# Redesigning a minibinder against adenosylcobinamide kinase

The surface this binder covers on adenosylcobinamide kinase, from Eubacteriales, takes in a glycine-rich loop, a loop bearing two phenylalanines and the faces of several helices. The 68-residue binder meets it with its second and third helices. All structures and outcomes here are computed rather than measured, with each predicted complex judged at its interface.

Target sequence: MLVLVTGGSGSGKSAYAEEKILSFGQGKRIYIATMFPFDKESDARILRHRQMRAGKGFETVERYTDLKGLKLDPDSVVLLECMSNLTANEMFQEEGAHERTVEAVMEGVKHLRDSVQHLVIVTNEIFSETAQYLGETALYQSYLGEINRQIAGEADEVTEVVYGIPVYLKGGCVPDEKTVE

Starting binder: MIEIIKEVFKLIKEGKSMSEIFKAMQKAIQKEAKDSDDDDDIDEDLEDFFADALLAMLQIIDLVRESQ

A model of the two together, with the target as the first chain:
């Protein structure tokens, strides 16, 4: 199953995505961390959060580019956090795909979707409708927008989290007002 | 944040590559987030702070290049 979770700053999208992974039941849970931790010695917050996720059964895998090259247990359920970071890494890191960013990211997403049980992807809302940006800003907005659009088209579920409330844009569980028992 | 902006300006003037500038930005952003964060969901806070700061830094890079 492919699930895309989006939302603005402080929306609760990460908590929703973790709960979605837990909802698939028992199994191997993998958290793909896309942000490189530059300061490990004073990074107690990152260590604490990894310990909290390990308490929920998550194994942390660090991957900053080239998702297609990542090999995971086919029985795993995978949380990717986040697409905004991965896109920037692919565009701007020395080993990234640069002009091929959209293609490389989408090849990686398809690879993970086809090779694991479930994939939940967290992404950020962006100002993709704004034409005022120039240069690298416009390119980043364009690439991330296109990636999010392609993932949403292929996903089984697309959920926007607004003030901690899930809004089901595609698939998902819509509250049934006739449910009375 | 002012210190991040100053460092980006310096690296642009030195003719550093985009990936060198990006790496310096990521390091600086994570330092600022670490120094200011305490009790929130750190993964979402870091991702949100990075996303906002990245857009601002890219806009600065574009404006400096346009002005030179």
């Amino acid at each position: 199953m492919l699930v895309l979770v989006t939302g603005g700053s402080g929306s609760g999208k990460s908590a929703y995505a973790e709960e979605k992974i837990l909802s698939f039941g028992q199994g191997k849970r993998i958290y793909i961390a896309t942000m490189f931790p530059f300061d490990k010695e004073s990074d107690a917050r990152i260590l604490r959060h990894r310990q909290m996720r390990a308490g929920k059964g998550f194994e942390t895998v660090e991957r900053y580019t080239d998702l297609k090259g990542l090999k995971l247990d086919p029985d795993s359920v995978v949380l990717l956090e986040c697409m905004s970071n991965l896109t920037a890494n692919e565009m701007f890191q020395e080993e990234g795909a640069h002009e091929r960013t959209v293609e490389a990211v989408m090849e990686g997403v398809k690879h993970l979707r086809d090779s694991v049980q479930h994939l939940v992807i967290v992404t950020n809302e962006i100002f993709s409708e704004t034409a005022q940006y120039l240069g690298e800003t416009a390119l980043y907005q364009s690439y991330l927008g296109e990636i999010n659009r392609q993932i949403a088209g292929e996903a089984d579920e697309v959920t926007e989290v607004v003030y901690g409330i899930p809004v089901y844009l595609k698939g998902g569980c819509v509250p049934d007002e006739k449910t009375v028992e | 944040m002012i210190e991040i902006i100053k460092e980006v300006f310096k690296l642009i003037k030195e003719g550093k590559s985009m990936s060198e500038i990006f790496k310096a930005m990521q390091k600086a952003i994570q330092k600022e987030a670490k120094d200011s964060d305490d009790d929130d969901d750190i993964d979402e806070d870091l991702e949100d702070f990075f996303a906002d700061a990245l857009l601002a830094m890219l806009q600065i890079i574009d404006l400096v290049r346009e002005s030179q």

Every change is made in the binder, and each design is built from, and compared with, the best design so far.

## The two ends of helix 3

The first design changes D to M at position 43, and predicted affinity stays about the same. The aspartate only grazes target H49, whereas methionine lies against target I46 and H49 and hydrogen-bonds to H49 through its backbone. The added contact brings no clear benefit, so D43 stays.

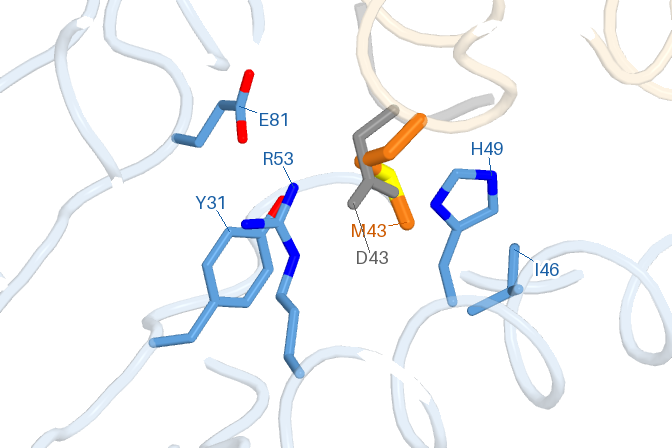
D to M at position 43 near target I46, H49 and R53, with the old side chain gray, the new one orange and target residues blue. Each close-up shows one of several predicted models, with close polar atoms joined by dashes; a bond that most other predictions lack is treated as absent in the text.

Changing D to K at position 62 is disfavored by the calculation. The aspartate hydrogen-bonds to the backbone of target E136 and T137 and to the T137 side chain, while the lysine variant cannot be placed reliably. A short carboxylate probably suits the exposed backbone amides at the start of this target helix, which lysine cannot cap. D62 is retained.

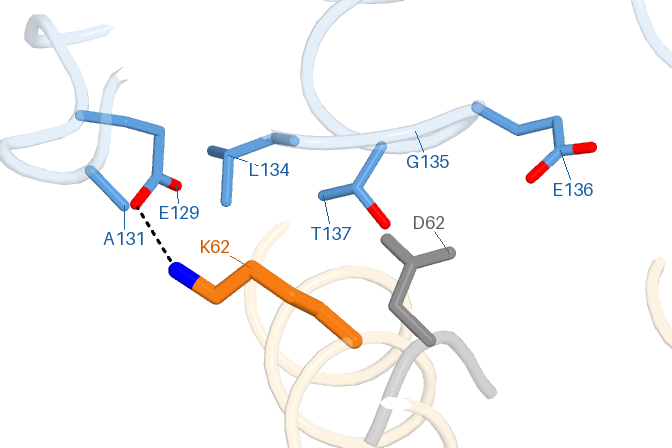
D to K at position 62, beside target G135, E136 and T137.

## The phenylalanine loop and the helices alongside

The next design combines Q to R at position 30, K to R at 34 and I to Y at 42, and its predicted affinity is higher. The glutamine hydrogen-bonded to the backbone of target F36 and F38; R30 rests against both residues and I46, bonds to the P37 backbone and forms a salt bridge with target D43. Position 34 switches its salt bridge from target D39 to that same D43. Y42 reaches target R45 and H49, where isoleucine had no lasting partner. Any of these could contribute, and all three are carried forward.

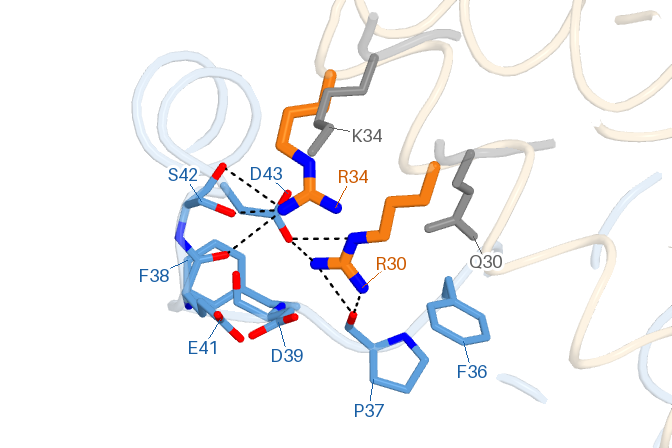
Q to R at position 30 and K to R at 34, with target F36, P37, F38, D39 and D43.

Together, L to G at position 54, D to Q at 62 and R to N at 65 are strongly disfavored by the calculation. No trustworthy pose emerges. The old residues supplied contact with target Y140, the hydrogen bonds at E136 and T137, and a salt bridge to E136, respectively. Losing the aspartate is a plausible cause, as before, though glycine may also loosen the helix. None is kept.

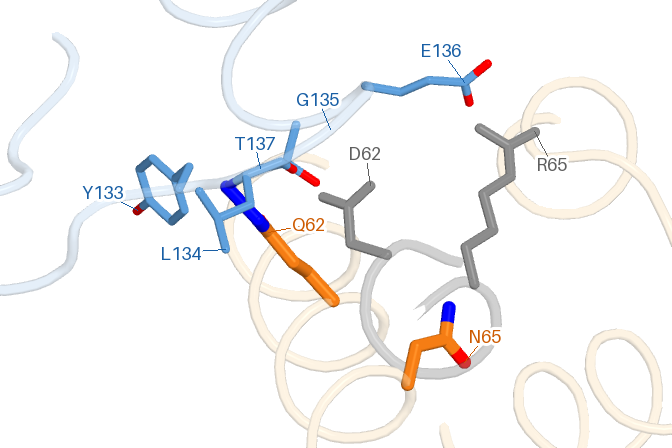
D to Q at position 62 and R to N at 65, near target G135, E136 and T137.

With E to Q at position 47, L to I at 54 and R to K at 65, predicted affinity is essentially unchanged. Q47 stays among target M35, E81 and C82, trading a hydrogen bond to N85 for bonds to S14 and E81. I54 still meets target Y140 and adds A88, and K65 preserves the salt bridge to target E136. These look like equivalent substitutes, and the best design so far stands.

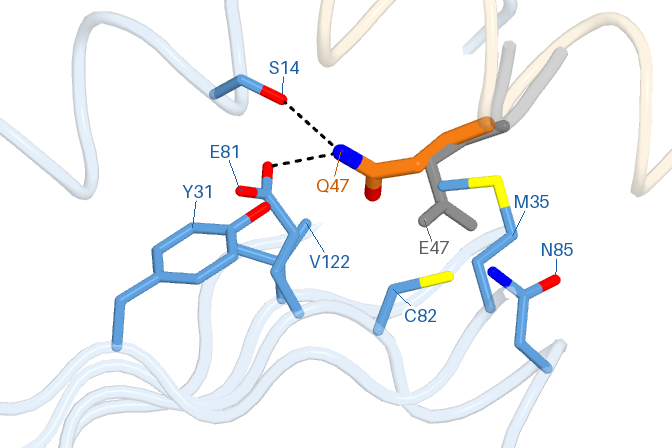
E to Q at position 47, among target S14, M35, E81, C82 and N85.

## The glycine-rich loop and its surroundings

A design with S to Q at position 36, D to T at 37 and E to Q at 44 is computed to be unfavorable. Position 36 loses its backbone hydrogen bond to target R45, although T37 gains a bond to that arginine. Binder E44 had hydrogen-bonded to the target backbone from G10 through S14 and paired with K13, whereas glutamine merely leans on S14. Loops like this commonly cradle phosphate, so losing the negative charge is the likeliest explanation. The changes are dropped.

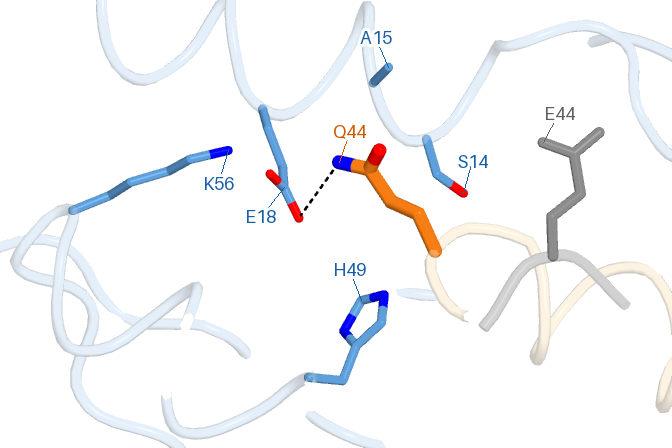
E to Q at position 44 near target S14 and A15, with the old binder laid onto the new pose.

## The hydrophobic patch and the loop across from it

Predicted affinity is much lower with S to R at position 19, L to Q at 55 and L to V at 58, and the binder's placement becomes uncertain. S19 sat against target Q93 and E94, L55 made only glancing contact, and L58 nestled among target F92, E136, T137 and Y140. Valine may be too short for that site, or arginine too bulky at 19. The design is set aside.

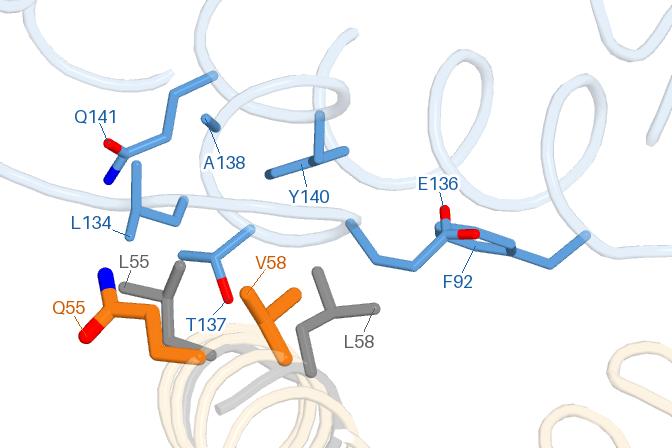
L to V at position 58 and L to Q at 55 near target F92, T137 and Y140, with the variant laid onto the earlier design's pose.

The combination of R to A at position 30, D to P at 43 and Q to R at 59 is disfavored by the calculation. Alanine only brushes target F38, giving up the arginine's broad contact and salt bridge. Proline loses binder D43's salt bridge to target R53 and may distort the helix, while R59 keeps the glutamine's contacts. Since methionine was tolerated at 43, the cost more likely comes from shortening R30 or from proline's backbone. Nothing is carried forward.

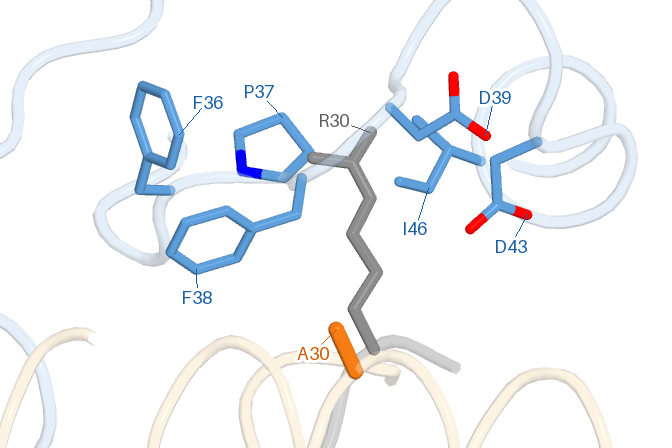
R to A at position 30, facing target F36, F38, D43 and I46.

Changing F to M at position 22, L to A at 46 and L to N at 58 is computed to be highly unfavorable, and leaves no dependable pose. The changes remove a ring from target A88, N89, F92 and Q93, trim the side chain covering target M35, and put a polar group where leucine met target F92 and Y140. Lost hydrophobic contact probably explains the result, though the shares cannot be separated. All three are discarded.

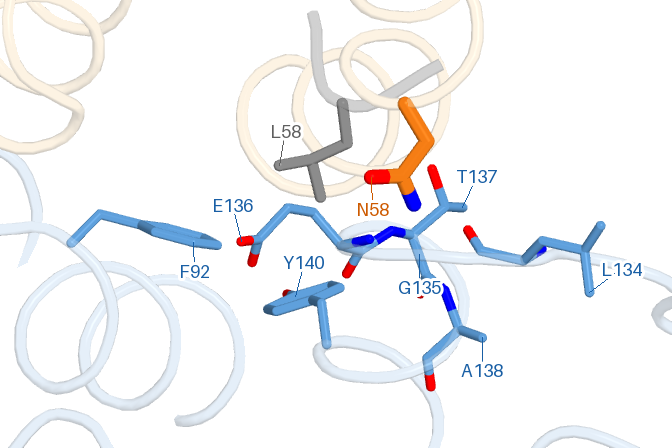
L to N at position 58 near target F92, T137 and Y140, with the variant laid onto the earlier design's pose.

## Around target N85 and N89

On its own, F to Y at position 22 is favored by the calculation. The ring keeps its place against target A88, N89, F92 and Q93, and now hydrogen-bonds to both the backbone and side chain of N89. The hydroxyl apparently adds polar bonding without sacrificing the ring's fit. This becomes the best design so far.

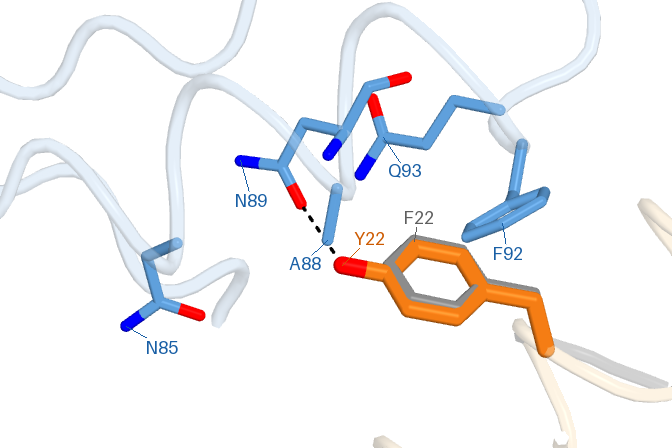
F to Y at position 22, beside target A88, N89, F92 and Q93.

Predicted affinity is higher with I to A at position 12, I to A at 29 and E to N at 47. Neither 12 nor 29 holds a contact with the target, before or after. N47 retains the glutamate's contact with target C82 and hydrogen bond to N85, and also touches M35. A shorter, neutral residue may sit better near target E81, but charge removal alone seems insufficient, since the design containing Q47 gained nothing. The alanines could also act indirectly, and all three changes are kept.

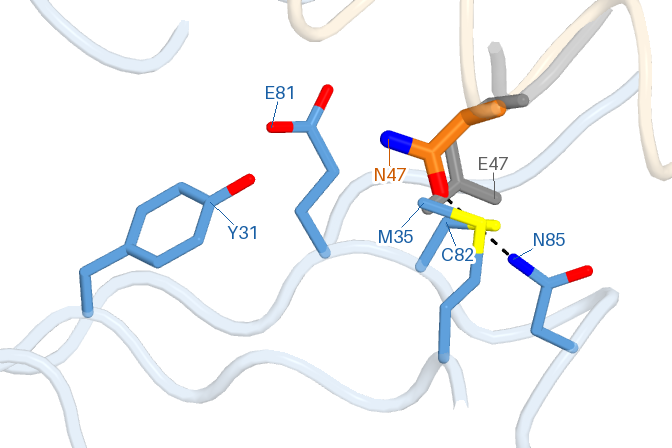
E to N at position 47, with target M35, E81, C82 and N85.

## The edges of the interface and the middle of helix 3

R to Q at position 34 is neutral in the calculation. By now the arginine simply lies against target D43, without the earlier salt bridge, and glutamine skims the same residue. That contact seems to contribute little, and R34 remains.

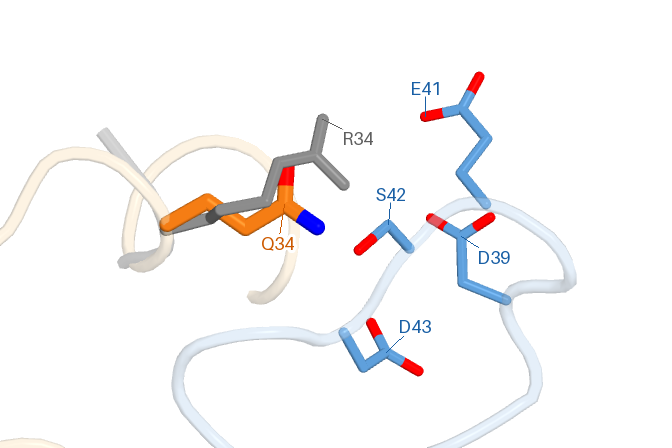
R to Q at position 34, near target D39, S42 and D43.

L to V at position 55 leaves predicted affinity about level. The side chain exchanges contact with target Y140 for I126 and F127, perhaps one modest hydrophobic contact for another. Leucine stays.

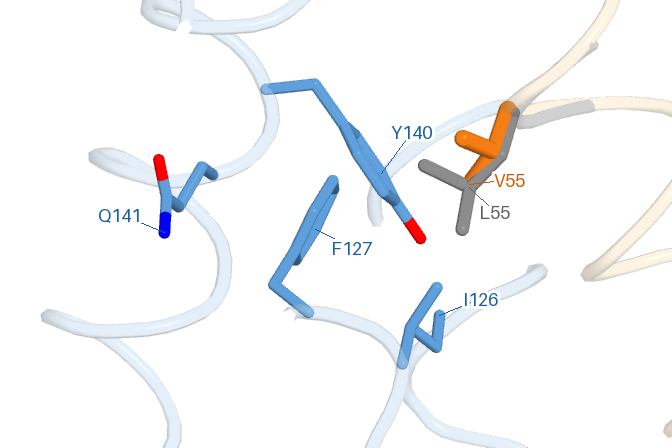
L to V at position 55, with target I126, F127 and Y140.

The change of L to T at position 54 is computed to be favorable. Leucine pressed against target A88, F92 and Y140, while threonine only just reaches A88 and F92. Elsewhere, binder N47 gains contact with target E81 and a backbone hydrogen bond to N85. A smaller residue may let the helix settle differently, but the local contacts do not explain the gain, and the design with glycine here fared poorly. T54 is carried forward.

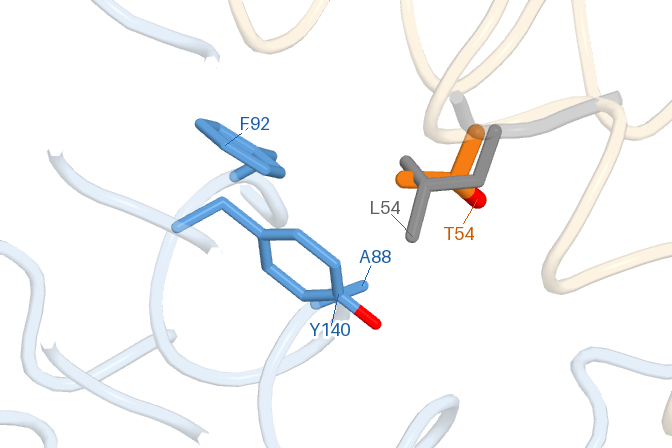
L to T at position 54, facing target A88, F92 and Y140.

D to E at position 43, D to E at 52 and S to M at 67 together make no clear difference to predicted affinity. E43 keeps the salt bridge to target R53, E52 turns a faint contact with target S9 into a hydrogen bond, and position 67 still has no regular partner. Binder E44 meanwhile loses its bond to the target G10 backbone, which may offset any benefit. These changes are not adopted.

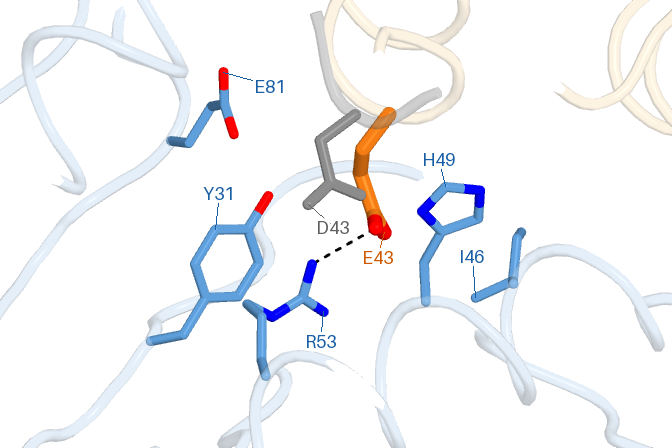
D to E at position 43, near target H49, R53 and E81.

## The complete interface

The best design overall carries A12, Y22, A29, R30, R34, Y42, N47 and T54. Its predicted affinity is far higher than that of the starting binder, and its interface is modelled with confidence.

Final binder: MIEIIKEVFKLAKEGKSMSEIYKAMQKAARKEARDSDDDDDYDEDLNDFFADATLAMLQIIDLVRESQ

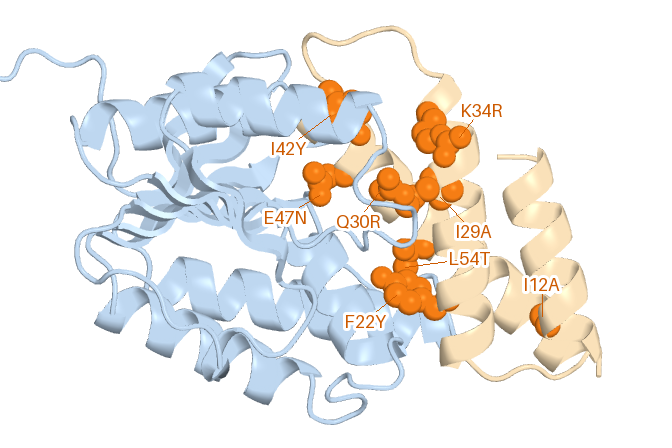
The whole final complex, with the target pale blue, the binder pale orange and side chains that differ from the start as orange spheres.

The predictions favor acidic side chains where the target exposes backbone amides: binder E44 and D48 at the glycine-rich loop and K13, and binder D62 at target E136 and T137. Between these sites, they favor tyrosine at 22 against target N89 and a small threonine at 54. Evidence from combined changes also supports leucine at 58 beside target F92 and Y140, leucine at 46 over target M35, a short amide at 47 by target N85, arginine at 30 along the phenylalanine loop, and tyrosine at 42 against target R45 and H49.

Binder positions 34, 43, 55 and 65 appear to tolerate some substitution. The predictions argue against lysine at 62 and, less directly, against neutralizing 44 or 62, shortening 30, shrinking the hydrophobic residues at 46 and 58, or placing glycine or proline in helix 3.